Mutating a minibinder against a Methylophilaceae macro domain

The target is a macro domain protein from Methylophilaceae.

Target sequence: MIITSVQGNITAQDDCDAIVNSANSSMLAGSGVCGVIHKAAGKELEQMTKHLAPLKPPNAVITQAFNLPNKYILHVCTPKFHIDLNPYALLGDSLLNVFRLAEDNNIQRIALPAIGTGIHSFPMPDAINIYSKIALSLRETVLLKEIRFVFQSELDAKSMSTRIQIDQQLI

Starting binder sequence: MKKTIKEIAQEHLERFAKAAAAAGKKAEGDAIYDRLSEKYDNIDYSDPDAIKDAAFEMLVEFFEYDLDELAEEMLEALKSR

Predicted complex (target, then binder):
């Protein structure tokens, strides 16, 4: 399994079996990454996901991707950094639940945005630390071939790539 | 005799501060220099996670100042110890 970090659009990851959506608890089209994913997938996504609500941290659910080129969307609700107790543990559990759900559905390539860092306000450096540690803990899994982190910012993509190298190679 | 982690960090941090000053950001660069120099003075060097966190923080600052080559050089120096 490889762990990659790229600058790009989460909706343009055509070679991935699944993308991850940072969902709100109502599972409606919101703003940020969630709004972009719902817009790209089309109206049928919200019509389906509203019946799966409420979604609470750290839980994840799977749907079809509709108008997106991917097979699935994995929807995860991440902690609200300033409100939820133990937001670091909850973000880690959110990632573990996403990756377990991916394996249960035979997903080999999964793309994730910077979950938790938008409206939920998880600090990006701390989120990247958790992303690196959790993804590296899974590198010996059987089915996942690639975990791809997709950032809108080149700085954040470089930071994630650097954190992975630090965590793999500095002892 | 190889360089210590603190020596590597200090050498690259000095180059960072000079580059920030040359870019007209001396006050900001000096504040970052002082903060990160103090952090590296106070790391528990027996704790790998403390070392990793401190290295990450410094390298991110270098990226924020468009000093990608400096960041890559520091990372390679740390990996080669």
């Amino acid at each position: 399994m490889i762990i990659t970090s790229v600058q790009g659009n989460i909706t343009a990851q055509d070679d991935c079996d699944a993308i991850v959506n940072s969902a709100n608890s109502s599972m409606l089209a919101g703003s940020g990454v969630c709004g972009v994913i719902h817009k790209a997938a089309g109206k049928e996504l919200e019509q389906m996901t509203k019946h799966l609500a409420p979604l609470k941290p750290p839980n994840a659910v799977i749907t079809q991707a509709f108008n997106l080129p991917n097979k699935y969307i994995l929807h995860v609700c991440t902690p609200k950094f300033h409100i939820d107790l133990n937001p670091y543990a909850l973000l880690g559990d959110s990632l573990l639940n996403v990756f377990r759900l991916a394996e249960d559905n035979n997903i080999q390539r999964i793309a994730l945005p910077a979950i938790g860092t938008g409206i939920h306000s998880f600090p990006m450096p701390d989120a990247i630390n958790i992303y690196s540690k959790i993804a590296l803990s899974l590198r010996e899994t059987v089915l996942l071939k690639e975990i791809r982190f997709v950032f809108q910012s080149e700085l954040d993509a470089k930071s994630m790539s650097t954190r992975i190298q630090i965590d793999q190679q500095l002892i | 005799m190889k360089k210590t982690i603190k020596e590597i960090a200090q050498e690259h941090l000095e180059r960072f501060a000079k580059a920030a000053a040359a870019a007209g950001k001396k006050a900001e660069g000096d504040a970052i220099y002082d903060r990160l120099s103090e952090k590296y003075d106070n790391i528990d060097y027996s704790d790998p996670d403390a070392i990793k966190d401190a290295a990450f923080e410094m390298l991110v600052e270098f990226f924020e100042y468009d000093l990608d080559e400096l960041a890559e050089e520091m990372l390679e120096a740390l990996k080669s110890r």

All structures and binding effects described here are computed predictions, not experimental observations.

The first mutant combines K52->Y and F63->R on the binder's third helix, where K52 rests against the target's I166 and D167, and F63 against its L155, K158 and T162. Predicted affinity falls sharply. No reliable binding pose emerges, and the effects of the two mutations cannot be separated here.

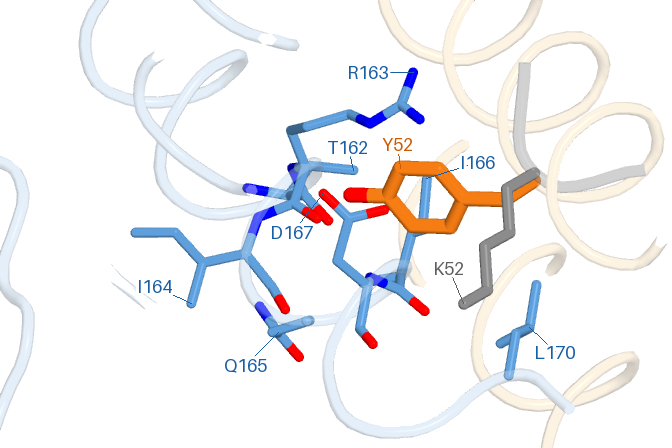
K52->Y is overlaid on the earlier pose near target I166 and D167, with the old side chain gray, the new one orange and target residues blue. The close-ups each come from a single predicted structure, whose polar contacts are dashed; the description keeps to bonds found in a majority of the models.

P48->V alters a third-helix residue that has no steady contact with the target. The mutant ranks higher and becomes the current lead. Valine only grazes the target's I171, so the gain may owe something to removing proline's constraint on the helical backbone.

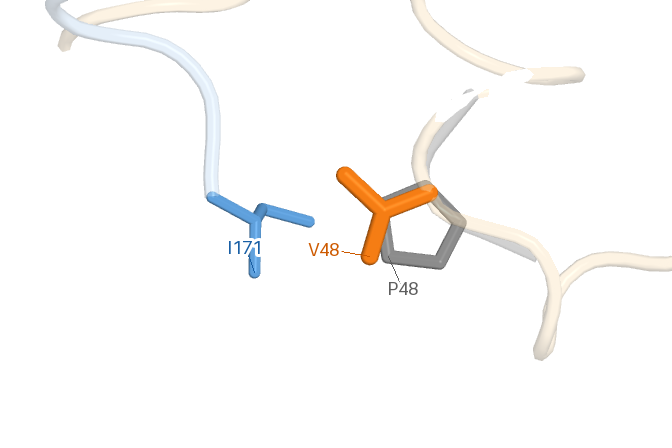
P48->V is shown with target I171.

On the binder's fourth helix, K79->L replaces a lysine that hydrogen-bonds to the target's Q165 and Q169. The modelled interface improves, and the mutation joins the current lead. Leucine lies against target Q169 and L170, while binder L78 loses its close contact with L170. Nonpolar packing seems worth more here than exposed hydrogen bonds.

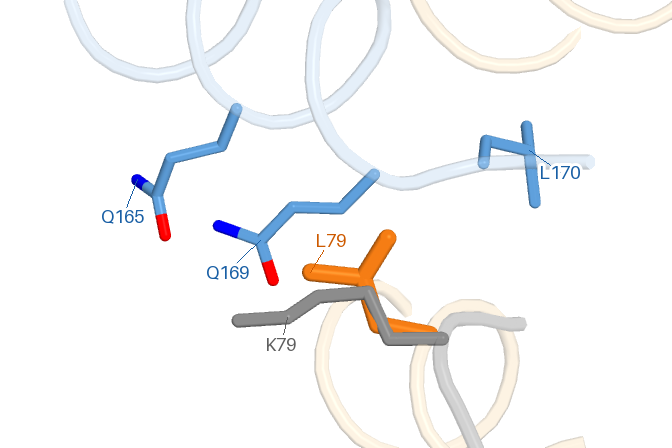
K79->L is shown with target Q165, Q169 and L170.

L75->F enlarges a fourth-helix residue that sits against the target's Q165. The modelled interaction gets much weaker. The binder has no dependable placement, perhaps because a rigid ring cannot fit the space leucine occupies.

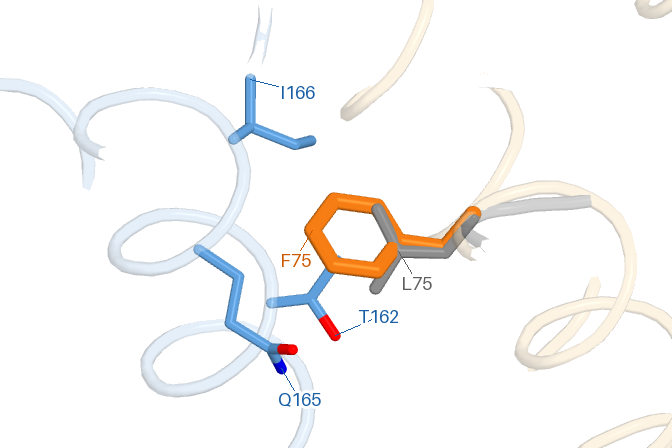
L75->F is overlaid on the earlier pose beside target T162, Q165 and I166.

Binder L59, on the third helix, contacts the target's T162. With L59->Y, the design ranks far lower. Tyrosine keeps that contact and adds a hydrogen bond to T162, but the salt bridge to target K158 passes from binder D68 to E72, among other shifts. The larger ring probably disturbs how the helices sit.

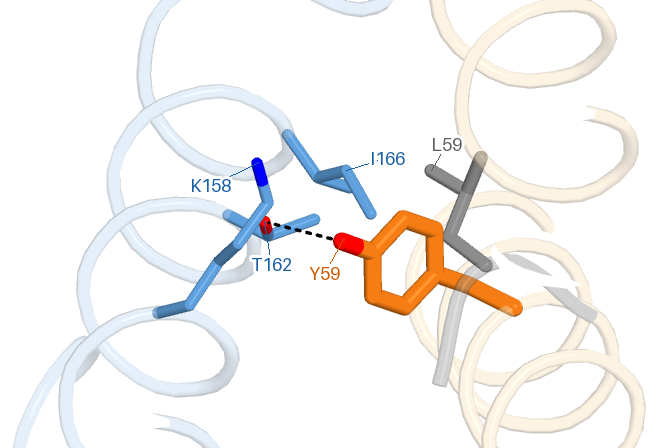
L59->Y is shown with target K158, T162 and I166.

The next mutant pairs D53->N with E64->K on the third helix, where D53 forms a salt bridge with the target's R163 and E64 touches its L155. Predicted affinity rises, and both mutations enter the current lead. Asparagine hydrogen-bonds to R163, and lysine still touches L155. These contacts do not explain the gain, and neither mutation can be credited alone.

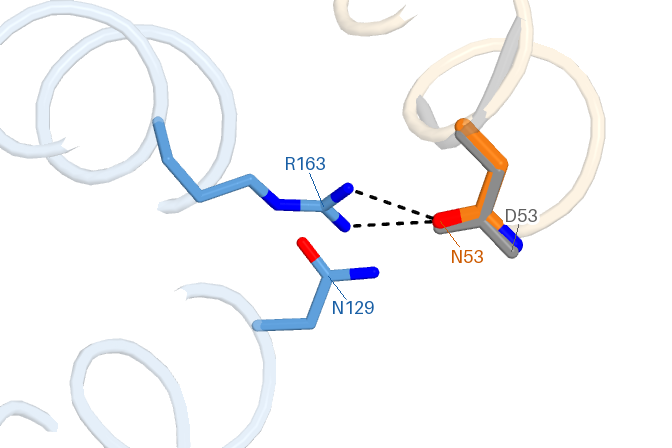
D53->N is shown with target N129 and R163.

L79->Q puts a polar side chain where leucine meets the target's Q169 and L170. The modelled interface deteriorates. Glutamine hydrogen-bonds to Q169 but gives up L170, and binder K52 loses a hydrogen bond to the backbone of target D167. Again, nonpolar contact appears to suit position 79 better.

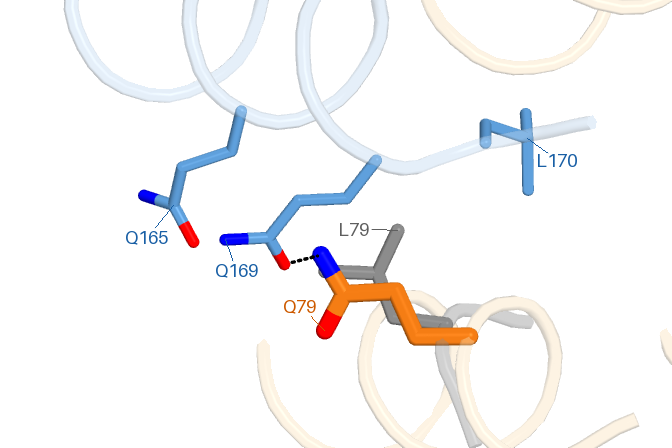
L79->Q is shown with target Q165, Q169 and L170.

F63->I and L75->P together change the binder residues that meet target L155 and K158, and target Q165, respectively. Predicted affinity falls steeply. The binder adopts a different pose, with I63 against the target's A89, G92 and L96, and P75 making no lasting contact. Proline may distort the fourth helix, although its effect is not isolated.

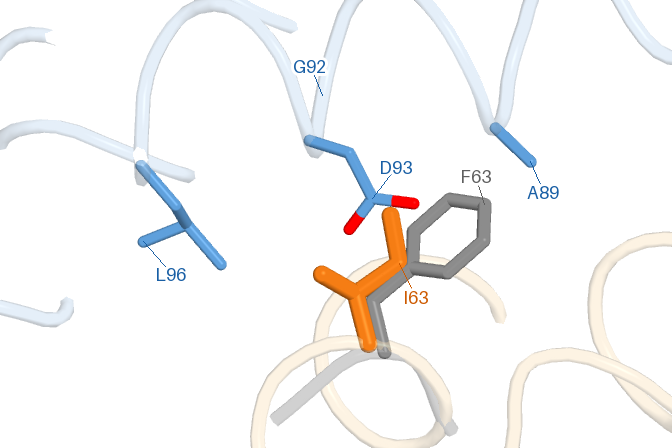
F63->I is shown near target A89, G92 and L96, with the old binder overlaid on the new pose.

K52->E reverses the charge of a binder residue that lies along the target's I166, D167 and L170 and hydrogen-bonds to the D167 backbone. The mutant ranks much lower. Glutamate keeps I166 and forms a salt bridge with target K133, but it cannot donate the hydrogen bond and sits close to the negative D167. Repulsion and lost contact likely outweigh the new bridge.

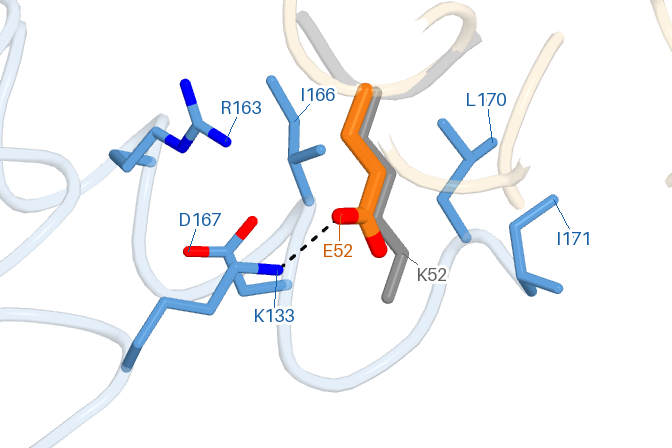
K52->E is shown with target K133, I166, D167 and L170.

Another mutant combines F56->E with L79->T. On the third helix, F56 nestles among the target's P125, I128, S159, R163 and I166, while L79 meets its Q169 and L170. The modelled interaction gets far weaker, and no pose is predicted with confidence. Placing a charge in the largely nonpolar site of F56 is a plausible cause, but threonine may contribute too.

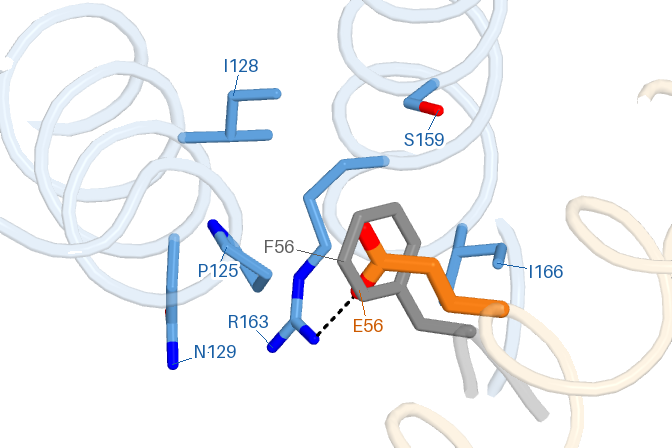
F56->E is shown with target P125, I128, S159, R163 and I166.

L75->W introduces the largest aromatic side chain at the binder's contact with target Q165. The modelled interface deteriorates badly. The pose changes and tryptophan lands on the target's I119, suggesting, as with phenylalanine, that the original site has little spare room.

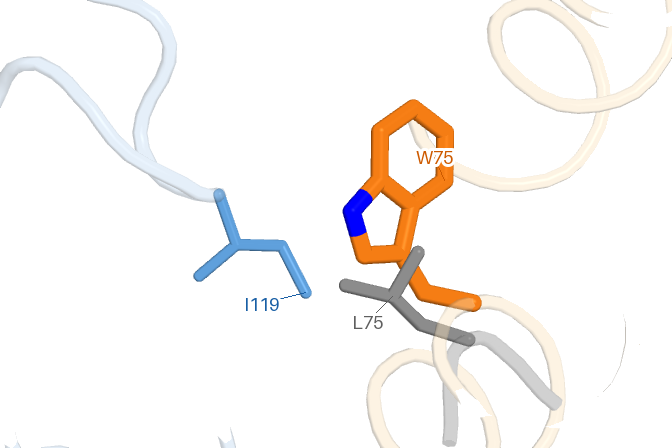
L75->W is shown near target I119, with the old binder overlaid on the new pose.

L78->M changes a fourth-helix residue that now only brushes the target's L170. Predicted affinity falls. Methionine's contact is just as faint, so the contacts offer no clear explanation.

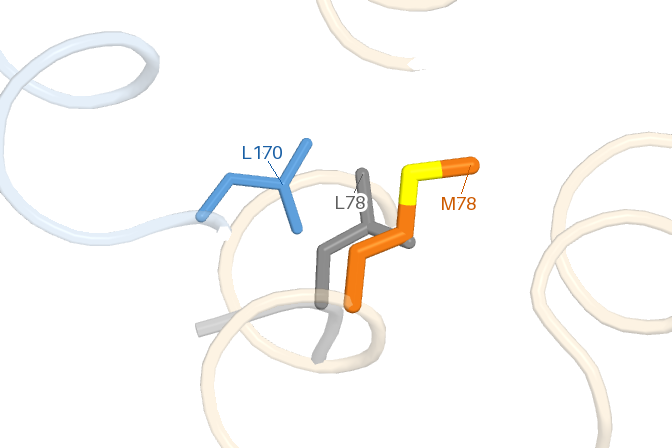
L78->M is shown with target L170.

L75->I keeps the size of the binder residue facing target Q165 but moves its branch closer to the backbone. This mutant ranks lower. Isoleucine only skims the target's T162 and Q165, which suggests that leucine's shape matters as well as its volume.

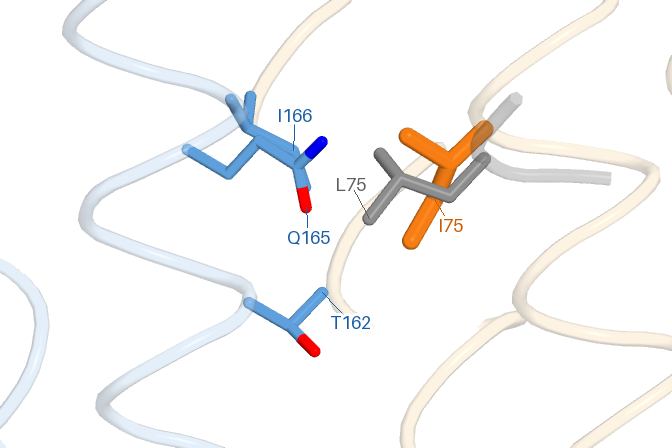
L75->I is shown with target T162, Q165 and I166.

F63->L removes the binder ring that rests on the target's L155 and K158. Predicted affinity is essentially unchanged, and the current lead keeps phenylalanine. Leucine retains only the K158 contact, so a smaller nonpolar side chain apparently suffices.

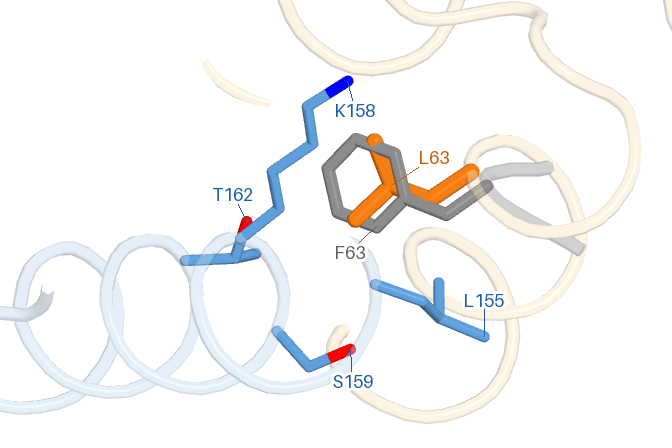
F63->L is shown with target L155, K158, S159 and T162.

F63->R, this time alone, brings a positive charge to the same patch of target L155 and K158. The modelled interaction gets much weaker. Arginine keeps both contacts and hydrogen-bonds to target T162, but binder K64 loses L155 and binder L75 loses Q165. A charge beside K158 may unsettle this region, and could also account for the first mutant's result.

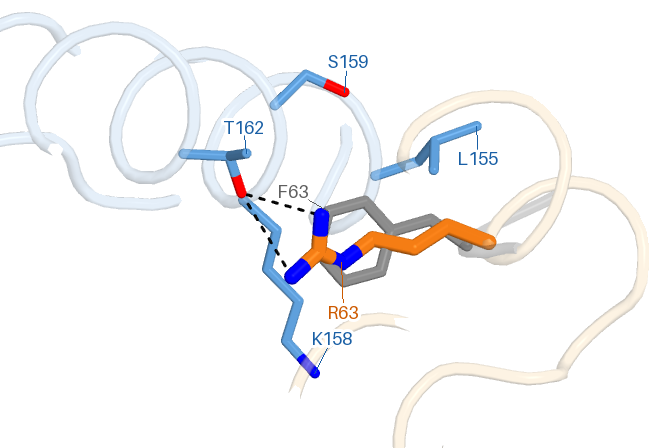
F63->R is shown with target L155, K158, S159 and T162.

L79->R places a long, charged side chain at the binder's contact with target Q169 and L170. The modelled interface deteriorates. Arginine keeps only Q169, and binder K52 loses its hold on target D167. Like lysine and glutamine, arginine seems a poorer partner than leucine for the nonpolar L170.

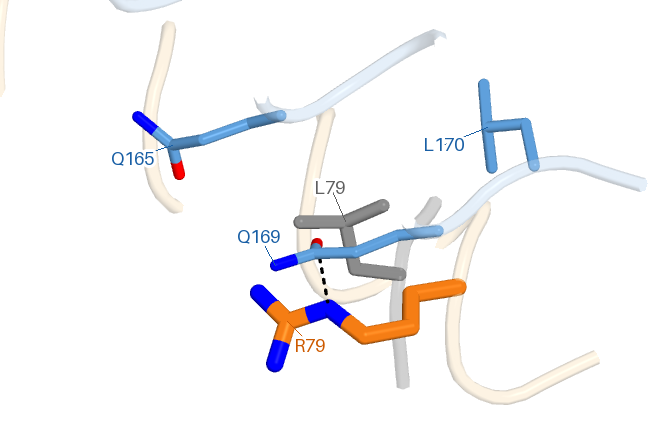
L79->R is shown with target Q165, Q169 and L170.

K52->P replaces the binder lysine that spans the target's I166, D167 and L170. Predicted affinity falls a long way. Proline reaches only I166, and a new salt bridge between binder D49 and target K133 does not compensate. The lost reach and hydrogen bond probably both matter, and proline may also strain the helix.

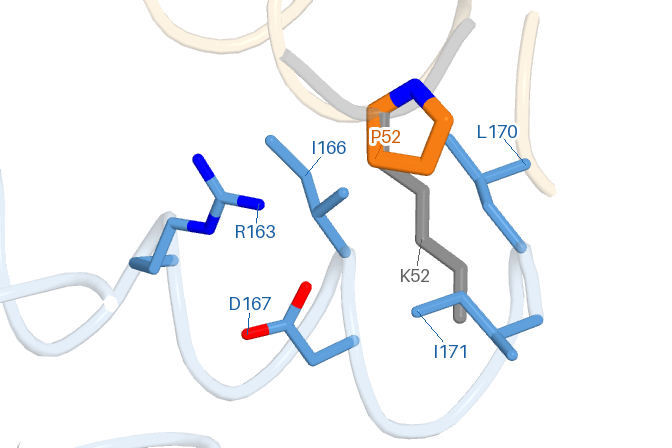
K52->P is shown with target I166, D167 and L170.

K52->R keeps a positive charge at the binder's contact with target I166, D167 and L170. The mutant ranks about level with the current lead, which retains lysine. Arginine preserves these contacts and hydrogen-bonds to the backbones of both D167 and L170. Either long, basic side chain appears to serve, with no evident benefit from the added bond.

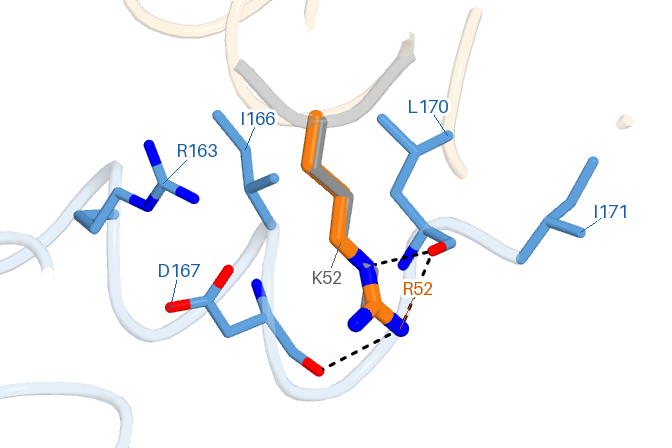
K52->R is shown with target I166, D167 and L170.

The best design overall carries P48->V, D53->N, E64->K and K79->L. It ranks far higher than the starting binder, and its interface is predicted with confidence.

Final binder sequence: MKKTIKEIAQEHLERFAKAAAAAGKKAEGDAIYDRLSEKYDNIDYSDVDAIKNAAFEMLVEFFKYDLDELAEEMLEALLSR

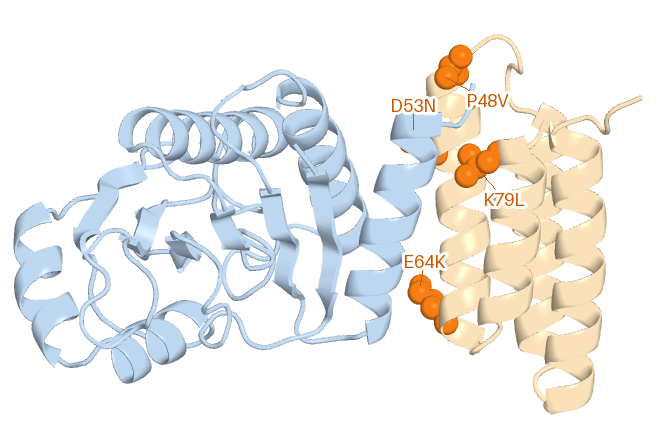
The final complex is shown with the target pale blue, the binder pale orange and the side chains that differ from the start as orange spheres.

The predictions favor a binder whose third and fourth helices cover the target's C-terminal helix with closely fitting, mostly nonpolar side chains. Binder F56 occupies the site around target P125, I128 and I166, although it is never varied alone. Leucine is preferred at binder positions 59, 75 and 79, facing target T162, Q165, and Q169 with L170, respectively. Position 63 accepts phenylalanine or leucine beside target K158, and position 52 calls for lysine or arginine to reach the target's D167 backbone. Around this core, the predictions favor binder V48, L78, and N53 with K64 as a pair, while the untested D68 forms a salt bridge with target K158.

The changes to avoid, on these predictions, are aromatic rings at binder positions 59 and 75, isoleucine at 75, arginine at 63, glutamate or proline at 52, and polar side chains at 79. An extra hydrogen bond or salt bridge does not appear to repay the loss of a close fit.